# Side-chain swaps in a minibinder against a bacterial CoA-binding protein

The starting design is a 66-residue minibinder that lays its second and third helices against a loop-rich surface of a bacterial CoA-binding protein. All structures and binding outcomes here are computed, and none comes from an experiment.

Target: MDSEGRIAIVGLSPKEHRDSHKVAKYLIEHGHDVVPVHPKATEILGRKCYPNLKSVEGPIEVVDVFLNPDRVTNVAEEAVEIGAKYFWLQLGVINDDAAELVRQAGLSVVMDRCIKIEHERISRGS

Starting design: MTLEEAREIFKNNSKEEALKIVMDRLFYEENEIVYLEDDEEYKKEMKPFNKIEKEIFALIEELLAQ

A model of the two together, with the target as the first chain:
């Protein structure tokens, strides 16, 4: 992930032990602009948290998803609507219908992979 | 998920695999509660979930220390 744009992390947990929180912290520490999206929280990792993807102010390039698979389709529709370029489904998040939906709309899709792990691999290999 | 279910998972799998299964299940269960539209239902479900999650983490620490 070499985006200069913002990364919206949908399902970013305020609980420090969750993978979504660890991934968000990693990306922030490596200079990425992370936007938390969570239906109940108002602030995560010192950043304003938005209740849904469509409420986020300004452009989002990457939509990174930590949700149960059956919730992914709504987020996929929102990612297309807001004009995101990348739709990233984290480890264990598999929804072929959502992936097809965003792919047909022209977005690049990554499914069942951890954005932190891929970032570490690229950074070490460069 | 219950403590008994977590113990059974650790009994039947490697420590690494068991940890993944338990953590994935806790994530799944919490995600279902977080997205409840009714605030009263959310509060009713989240409070006991947070309690059992703490107990399961204590169990995990115990089992991994062996």
């Amino acid at each position: 992930m070499d985006s200069e744009g913002r990364i919206a992390i949908v399902g970013l947990s305020p609980k420090e032990h969750r993978d979504s929180h660890k991934v968000a912290k990693y990306l922030i520490e490596h200079g990425h602009d992370v936007v938390p999206v969570h239906p109940k929280a108002t602030e995560i990792l010192g950043r304003k948290c938005y209740p849904n993807l469509k409420s986020v102010e300004g452009p989002i390039e990457v939509v990174d998803v930590f949700l149960n698979p059956d919730r992914v389709t709504n987020v996929a529709e929102e990612a297309v609507e807001i004009g995101a370029k990348y739709f990233w489904l984290q480890l264990g998040v598999i929804n072929d219908d959502a992936a097809e939906l965003v792919r047909q709309a022209g977005l690049s899709v990554v499914m069942d992979r951890c954005i932190k792990i891929e970032h570490e691999r690229i950074s070490r290999g460069s | 998920m219950t403590l008994e279910e977590a113990r059974e998972i650790f009994k039947n799998n490697s420590k690494e695999e068991a940890l993944k299964i338990v953590m994935d299940r806790l994530f799944y269960e919490e995600n279902e509660i977080v997205y409840l539209e009714d605030d009263e239902e959310y509060k009713k479900e989240m409070k006991p979930f947070n309690k059992i999650e703490k107990e399961i983490f204590a169990l995990i620490e115990e089992l991994l220390a062996q």

On the binder's helix 2, F27 rests on target F66 and L67, N31 hydrogen-bonds to target N68, and Y35 lies against target P39, L67 and R71. Binder E30 and E53 form salt bridges with target K15 and R18, while binder E32 pairs with target R71. Each mutant is made from the best design so far, the incumbent, and judged against it. Swapped residues always belong to the binder.

## F27→T and E30→Y

Swapping F27→T and E30→Y on helix 2 brings a large predicted loss. The mutant cannot be placed reliably on the target. Tyrosine lacks the charge that paired with target K15 and R18, a plausible cause, although the ring at position 27 disappears too.

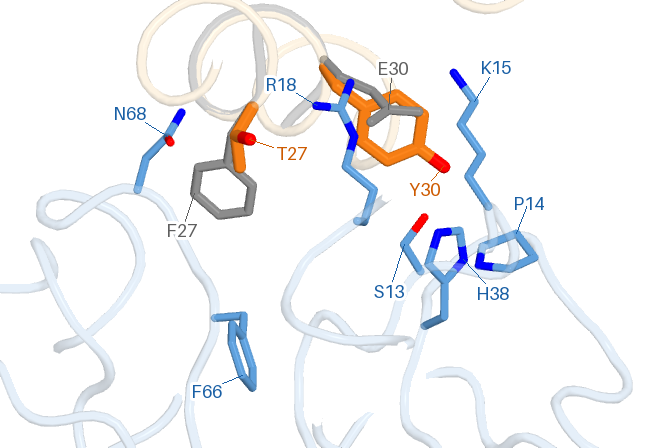
F27→T and E30→Y on the earlier pose near target K15, R18 and F66, with old side chains gray, new ones orange and target residues blue. Only one of the repeated predictions is pictured each time, with dashes for its possible hydrogen bonds; the description keeps to bonds found in a majority of the models.

## D24→R, N31→E, V34→N and E62→K

With D24→R, N31→E, V34→N and E62→K, the mutant comes out ahead in the prediction and becomes the incumbent. On helix 2, E31 keeps the hydrogen bond to the target's N68 backbone and adds a salt bridge to target R71. Binder N34 gives up valine's packing on target P39 but hydrogen-bonds to target H38 and, through backbone, K40. Binder R24 only grazes target G92, and K62 on helix 3 makes no lasting contact, so positions 31 and 34 seem the likelier contributors.

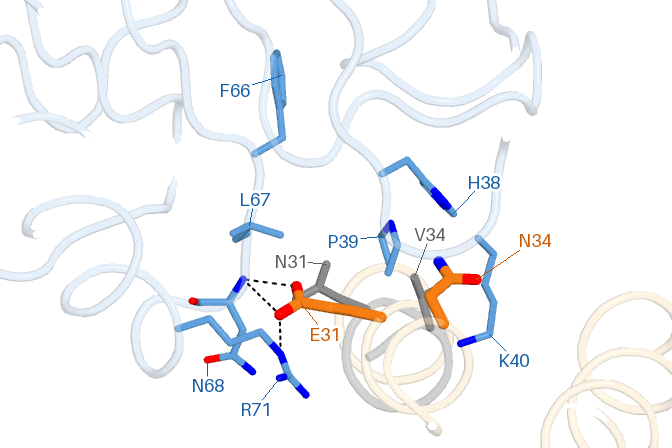
N31→E and V34→N beside target H38, K40, N68 and R71.

## E32→D

The swap E32→D leaves predicted binding about level and is not kept. Aspartate still reaches target R71 from helix 2, suggesting that this salt bridge tolerates a shorter acid.

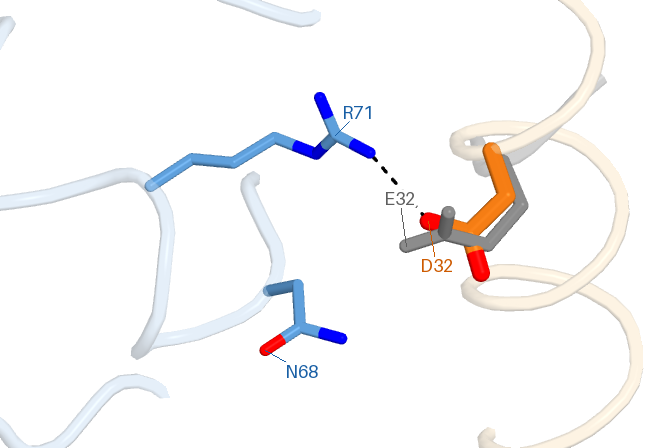
E32→D beside target N68 and R71.

## Y35→W, L36→M, F49→H and N50→D

Predicted binding is much weaker after Y35→W, L36→M, F49→H and N50→D, and no dependable complex emerges. Tryptophan may crowd the tyrosine's site against target P39, L67 and R71. However, the loop residue L36 had a backbone hydrogen bond with target K40, and F49 and N50 on helix 3 met target K15, so the cause stays open.

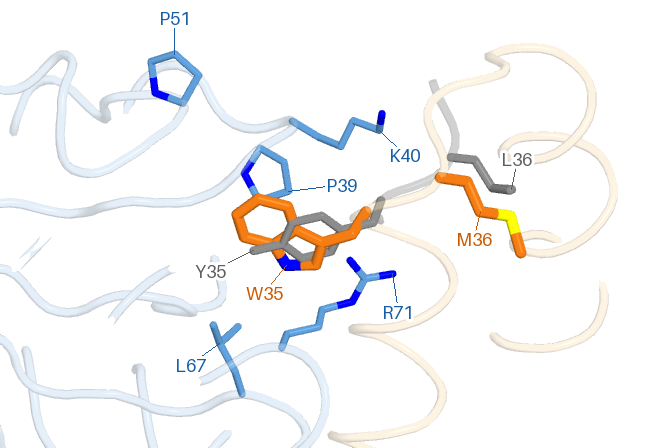
Y35→W and L36→M near target P39, K40, L67 and R71.

## Y35→R and E53→K

The pair Y35→R and E53→K falls far behind in the prediction, leaving the binding mode uncertain. Repulsion is a reasonable inference: arginine arrives beside target R71, and lysine replaces the helix 3 acid that bridged target K15 and R18.

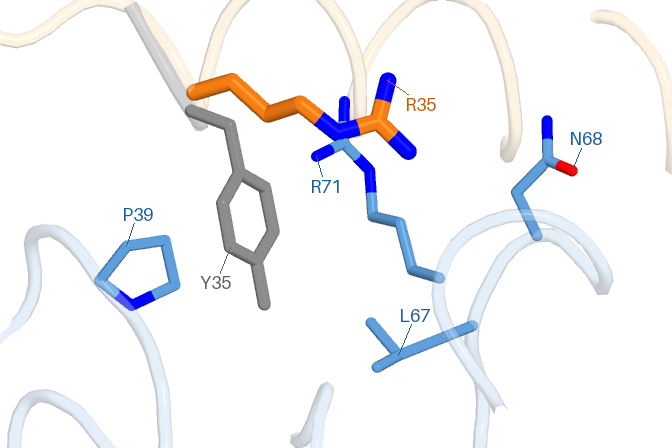
Y35→R on the earlier pose, near target P39, L67 and R71.

## E30→Q

On its own, E30→Q is expected to hurt badly. Glutamine preserves glutamate's approximate shape but cannot form its salt bridges with target K15 and R18. Since the mutant finds no convincing position on the target, the charge itself appears to matter.

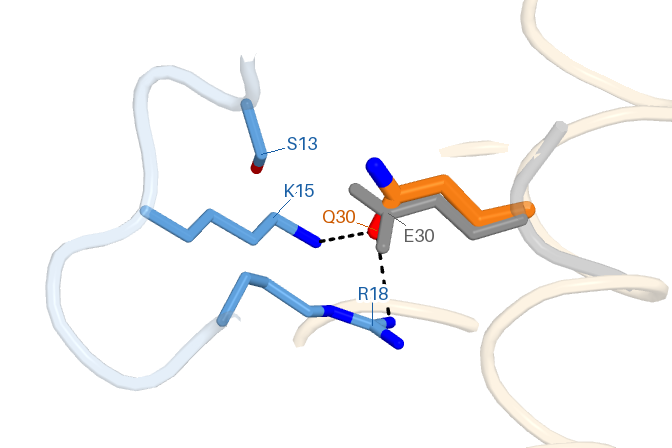
E30→Q beside target S13, K15 and R18.

## F27→D, E30→D, N34→V and F57→S

Combining F27→D, E30→D, N34→V and F57→S gives a far poorer predicted binder, with no settled placement. The swaps remove rings that met target F66, L67 and H17, shorten the acid facing target K15 and R18, and remove the amide bonded to target H38. Any of these could contribute.

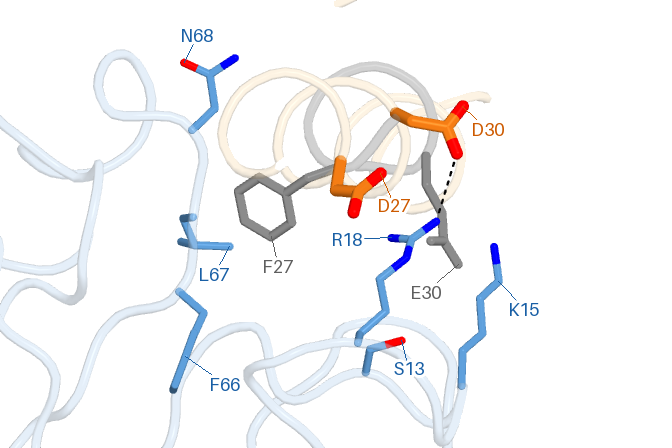
F27→D and E30→D near target K15, R18, F66 and L67.

## F57→L

The single swap F57→L is a predicted gain and is carried forward. Leucine on helix 3 leans against target H17 as phenylalanine did, and binder L26 gains a backbone hydrogen bond to target R18. The smaller side chain may let the binder settle closer to this loop.

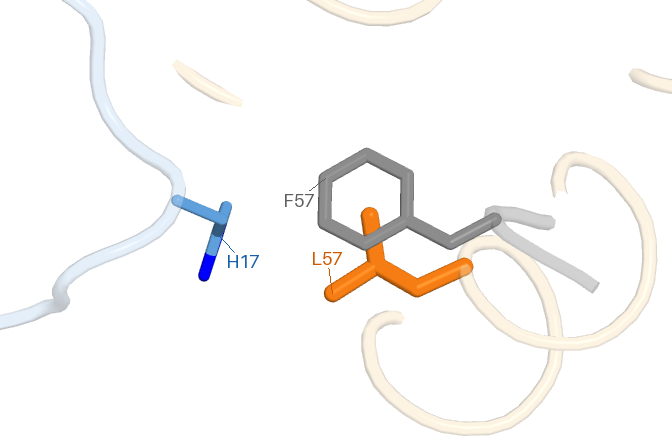
F57→L beside target H17.

## L26→Y and E53→D

After L26→Y and E53→D, predicted binding is far weaker and the complex is poorly defined. Aspartate may be too short to reproduce glutamate's bonds to target K15, H17 and R18. Alternatively, the bulky tyrosine on helix 2 may disturb the backbone contact with target R18.

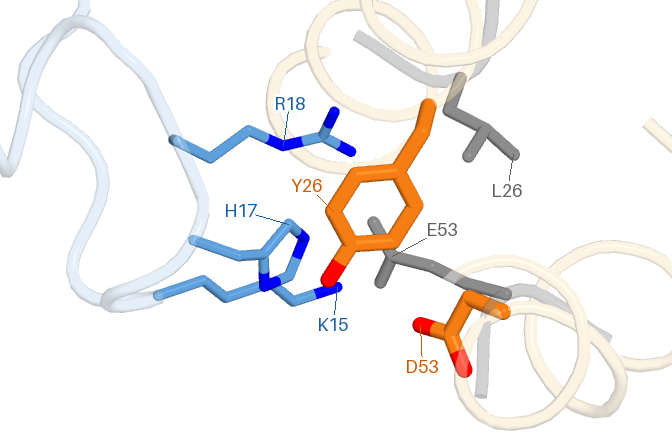
L26→Y and E53→D on the earlier pose, near target K15, H17 and R18.

## Y35→E

The Y35→E mutant comes out behind in the prediction. Glutamate still touches target R71, without forming a salt bridge, and loses the ring's packing on target P39 and L67. Binder F27 also leaves target L67, and binder N34 loses its bond to target K40. The ring probably helps seat this stretch of helix.

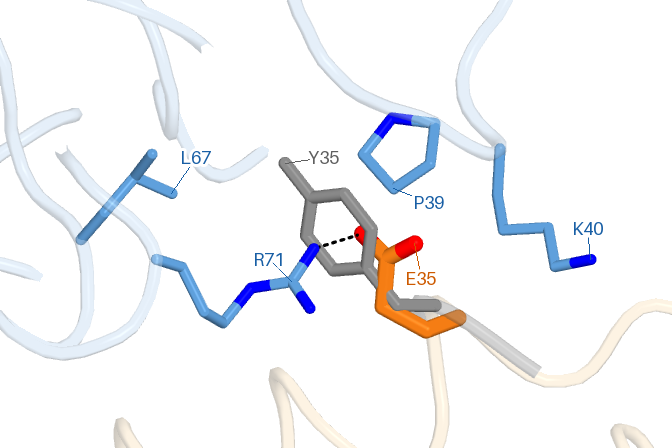
Y35→E among target P39, K40, L67 and R71.

## Y42→E

A large predicted loss follows Y42→E on helix 3. The tyrosine lay against target K40, and although an acid might pair with that lysine, no trustworthy complex results. The ring's packing surface seems more useful here than a complementary charge.

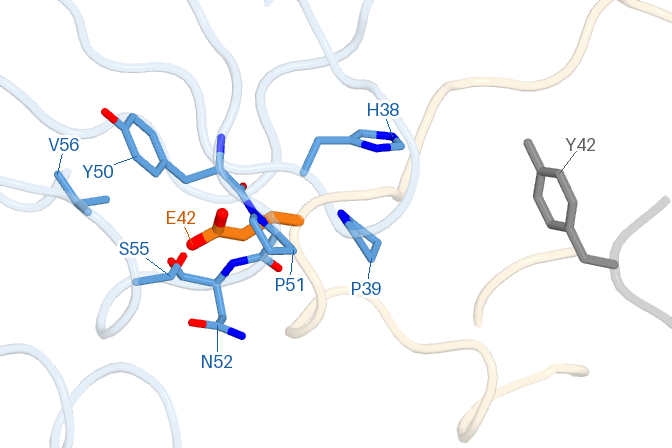
Y42→E on the earlier pose, near target H38, P39 and P51.

## E31→N

The reversion E31→N weakens predicted binding. Asparagine hydrogen-bonds to target N68, and binder Y28 and E32 regain bonds to that residue. However, position 31 loses its salt bridge to target R71, binder N34 loses its bond to target K40, and binder E32 approaches the like-charged target D70. This isolates glutamate as preferable at position 31, probably for its charge.

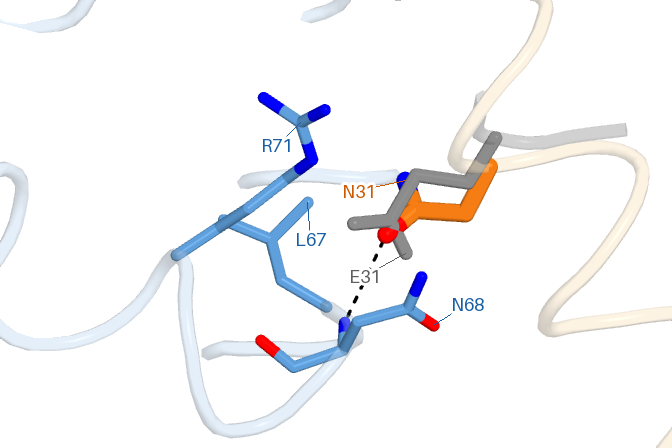
E31→N beside target L67, N68 and R71.

## R24→S and N50→R

Together, R24→S and N50→R are expected to hurt greatly, and the binder's placement becomes unreliable. Binder R24 only brushed target L91 and G92, whereas N50 hydrogen-bonded to target K15. A positive charge beside that lysine is the more obvious suspect, though neither swap is tested alone.

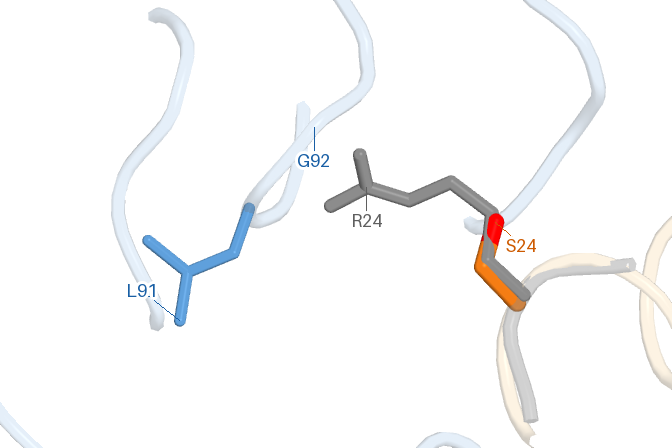
R24→S on the earlier pose, near target L91 and G92.

## F27→A and Y28→S

With F27→A and Y28→S, predicted binding is much stronger, and this mutant becomes the incumbent. Alanine keeps contact with target R18 but gives up target F66 and L67. Serine exchanges packing on target N68 and P69 for backbone and side-chain hydrogen bonds to N68. Elsewhere, binder M23 meets target H17 and binder E32 bonds to target N68, though close to target D70, while binder L26 loses its bond to target R18. Smaller side chains may let helix 2 sit more snugly, but the credit belongs to the pair.

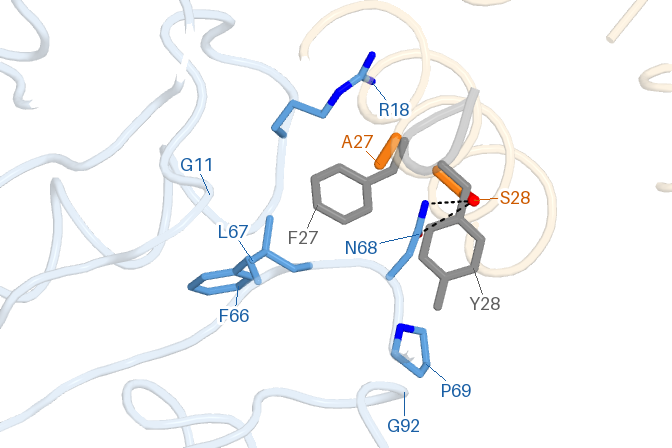
F27→A and Y28→S near target R18, F66, L67, N68 and P69.

## A27→V, E31→Q, Y35→F and M46→E

The mutant carrying A27→V, E31→Q, Y35→F and M46→E lands far behind in the prediction, without a credible binding mode. Losing the salt bridge from position 31 to target R71 may contribute, as may added bulk near target R18 or the missing tyrosine hydroxyl. Binder M46, on helix 3, had no persistent contact.

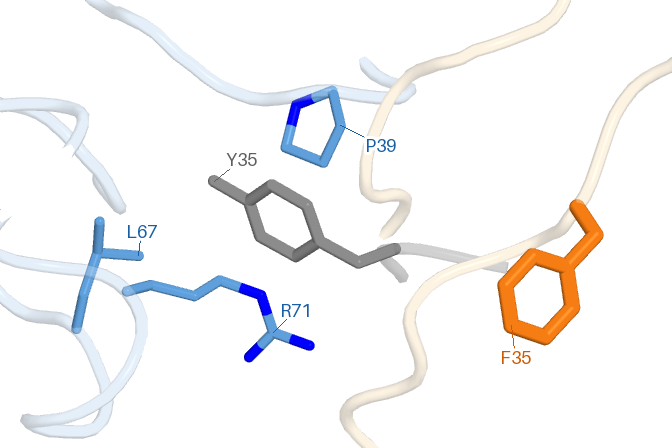
Y35→F on the earlier pose, near target P39, L67 and R71.

## E32→Q and F49→I

Introducing E32→Q and F49→I makes a much poorer predicted binder, whose position is unresolved. Glutamine cannot keep the salt bridge to target R71. Because binder F49 only skimmed target K15 and R18, the lost charge is the likelier explanation.

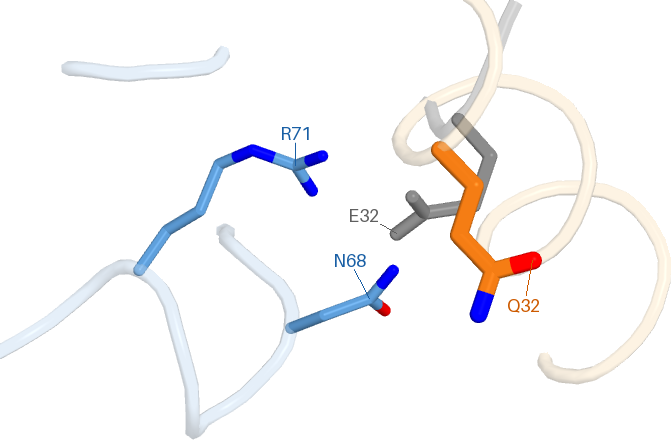
E32→Q on the earlier pose, beside target N68 and R71.

## E32→L

By itself, E32→L causes a large predicted loss, with no reliable fit to the target. Leucine can neither hydrogen-bond to target N68 through its side chain nor pair with target R71. Given that aspartate was tolerated earlier, this position appears to need an acid.

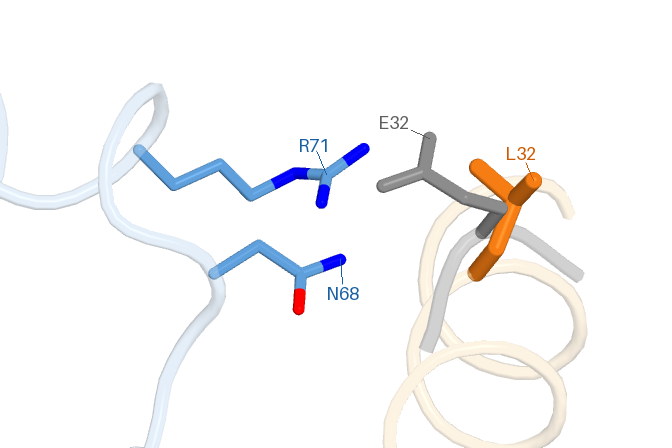
E32→L on the earlier pose, beside target N68 and R71.

## M23→E, E31→Y, N34→S and N50→Q

Predicted binding is far weaker with M23→E, E31→Y, N34→S and N50→Q. On helix 2, E23 trades packing on target H17 for a salt bridge to target R18, but sits near the acidic target D19. Binder Y31 lies against target F66 and L67 without glutamate's bonds to target N68 and R71. Binder S34 loses target H38, and Q50 scarcely reaches target K15. The new contacts apparently fail to repay the lost polar ones.

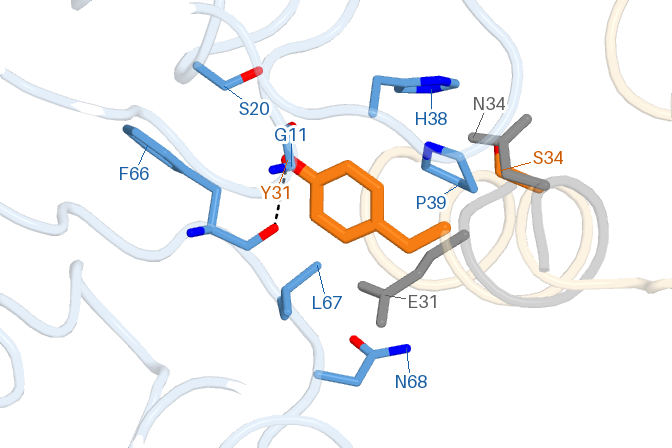
E31→Y and N34→S near target H38, F66, L67 and N68.

## The swaps carried forward

The best design carries D24→R, F27→A, Y28→S, N31→E, V34→N, F57→L and E62→K. It is a far better predicted binder than the start, with a confidently modelled interface.

Final design: MTLEEAREIFKNNSKEEALKIVMRRLASEEEEINYLEDDEEYKKEMKPFNKIEKEILALIEKLLAQ

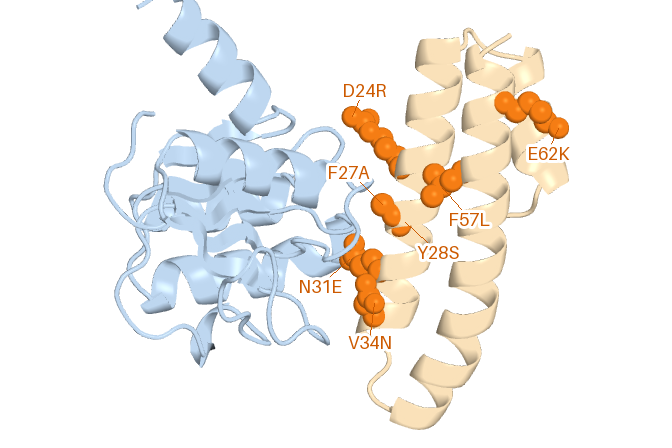
The final complex, with the target pale blue, the binder pale orange and side chains that differ from the start as orange spheres.

The predictions favor acids facing the target's basic patches: glutamates at binder positions 30 and 53 for target K15 and R18, and glutamate at 31 with either acid at 32 for target R71. They favor tyrosine at 35, against target P39 and L67, and at 42, against target K40, but leucine over phenylalanine at 57, beside target H17. Alanine at 27 and serine at 28 are favored as a pair. Asparagines at 34 and 50 supply hydrogen bonds to target H38 and K15, though neither is tested in isolation.

The predictions argue against neutralizing these acids, replacing the tyrosines at 35 and 42 with acids and, on evidence from combined swaps, placing positive side chains opposite target K15, R18 or R71.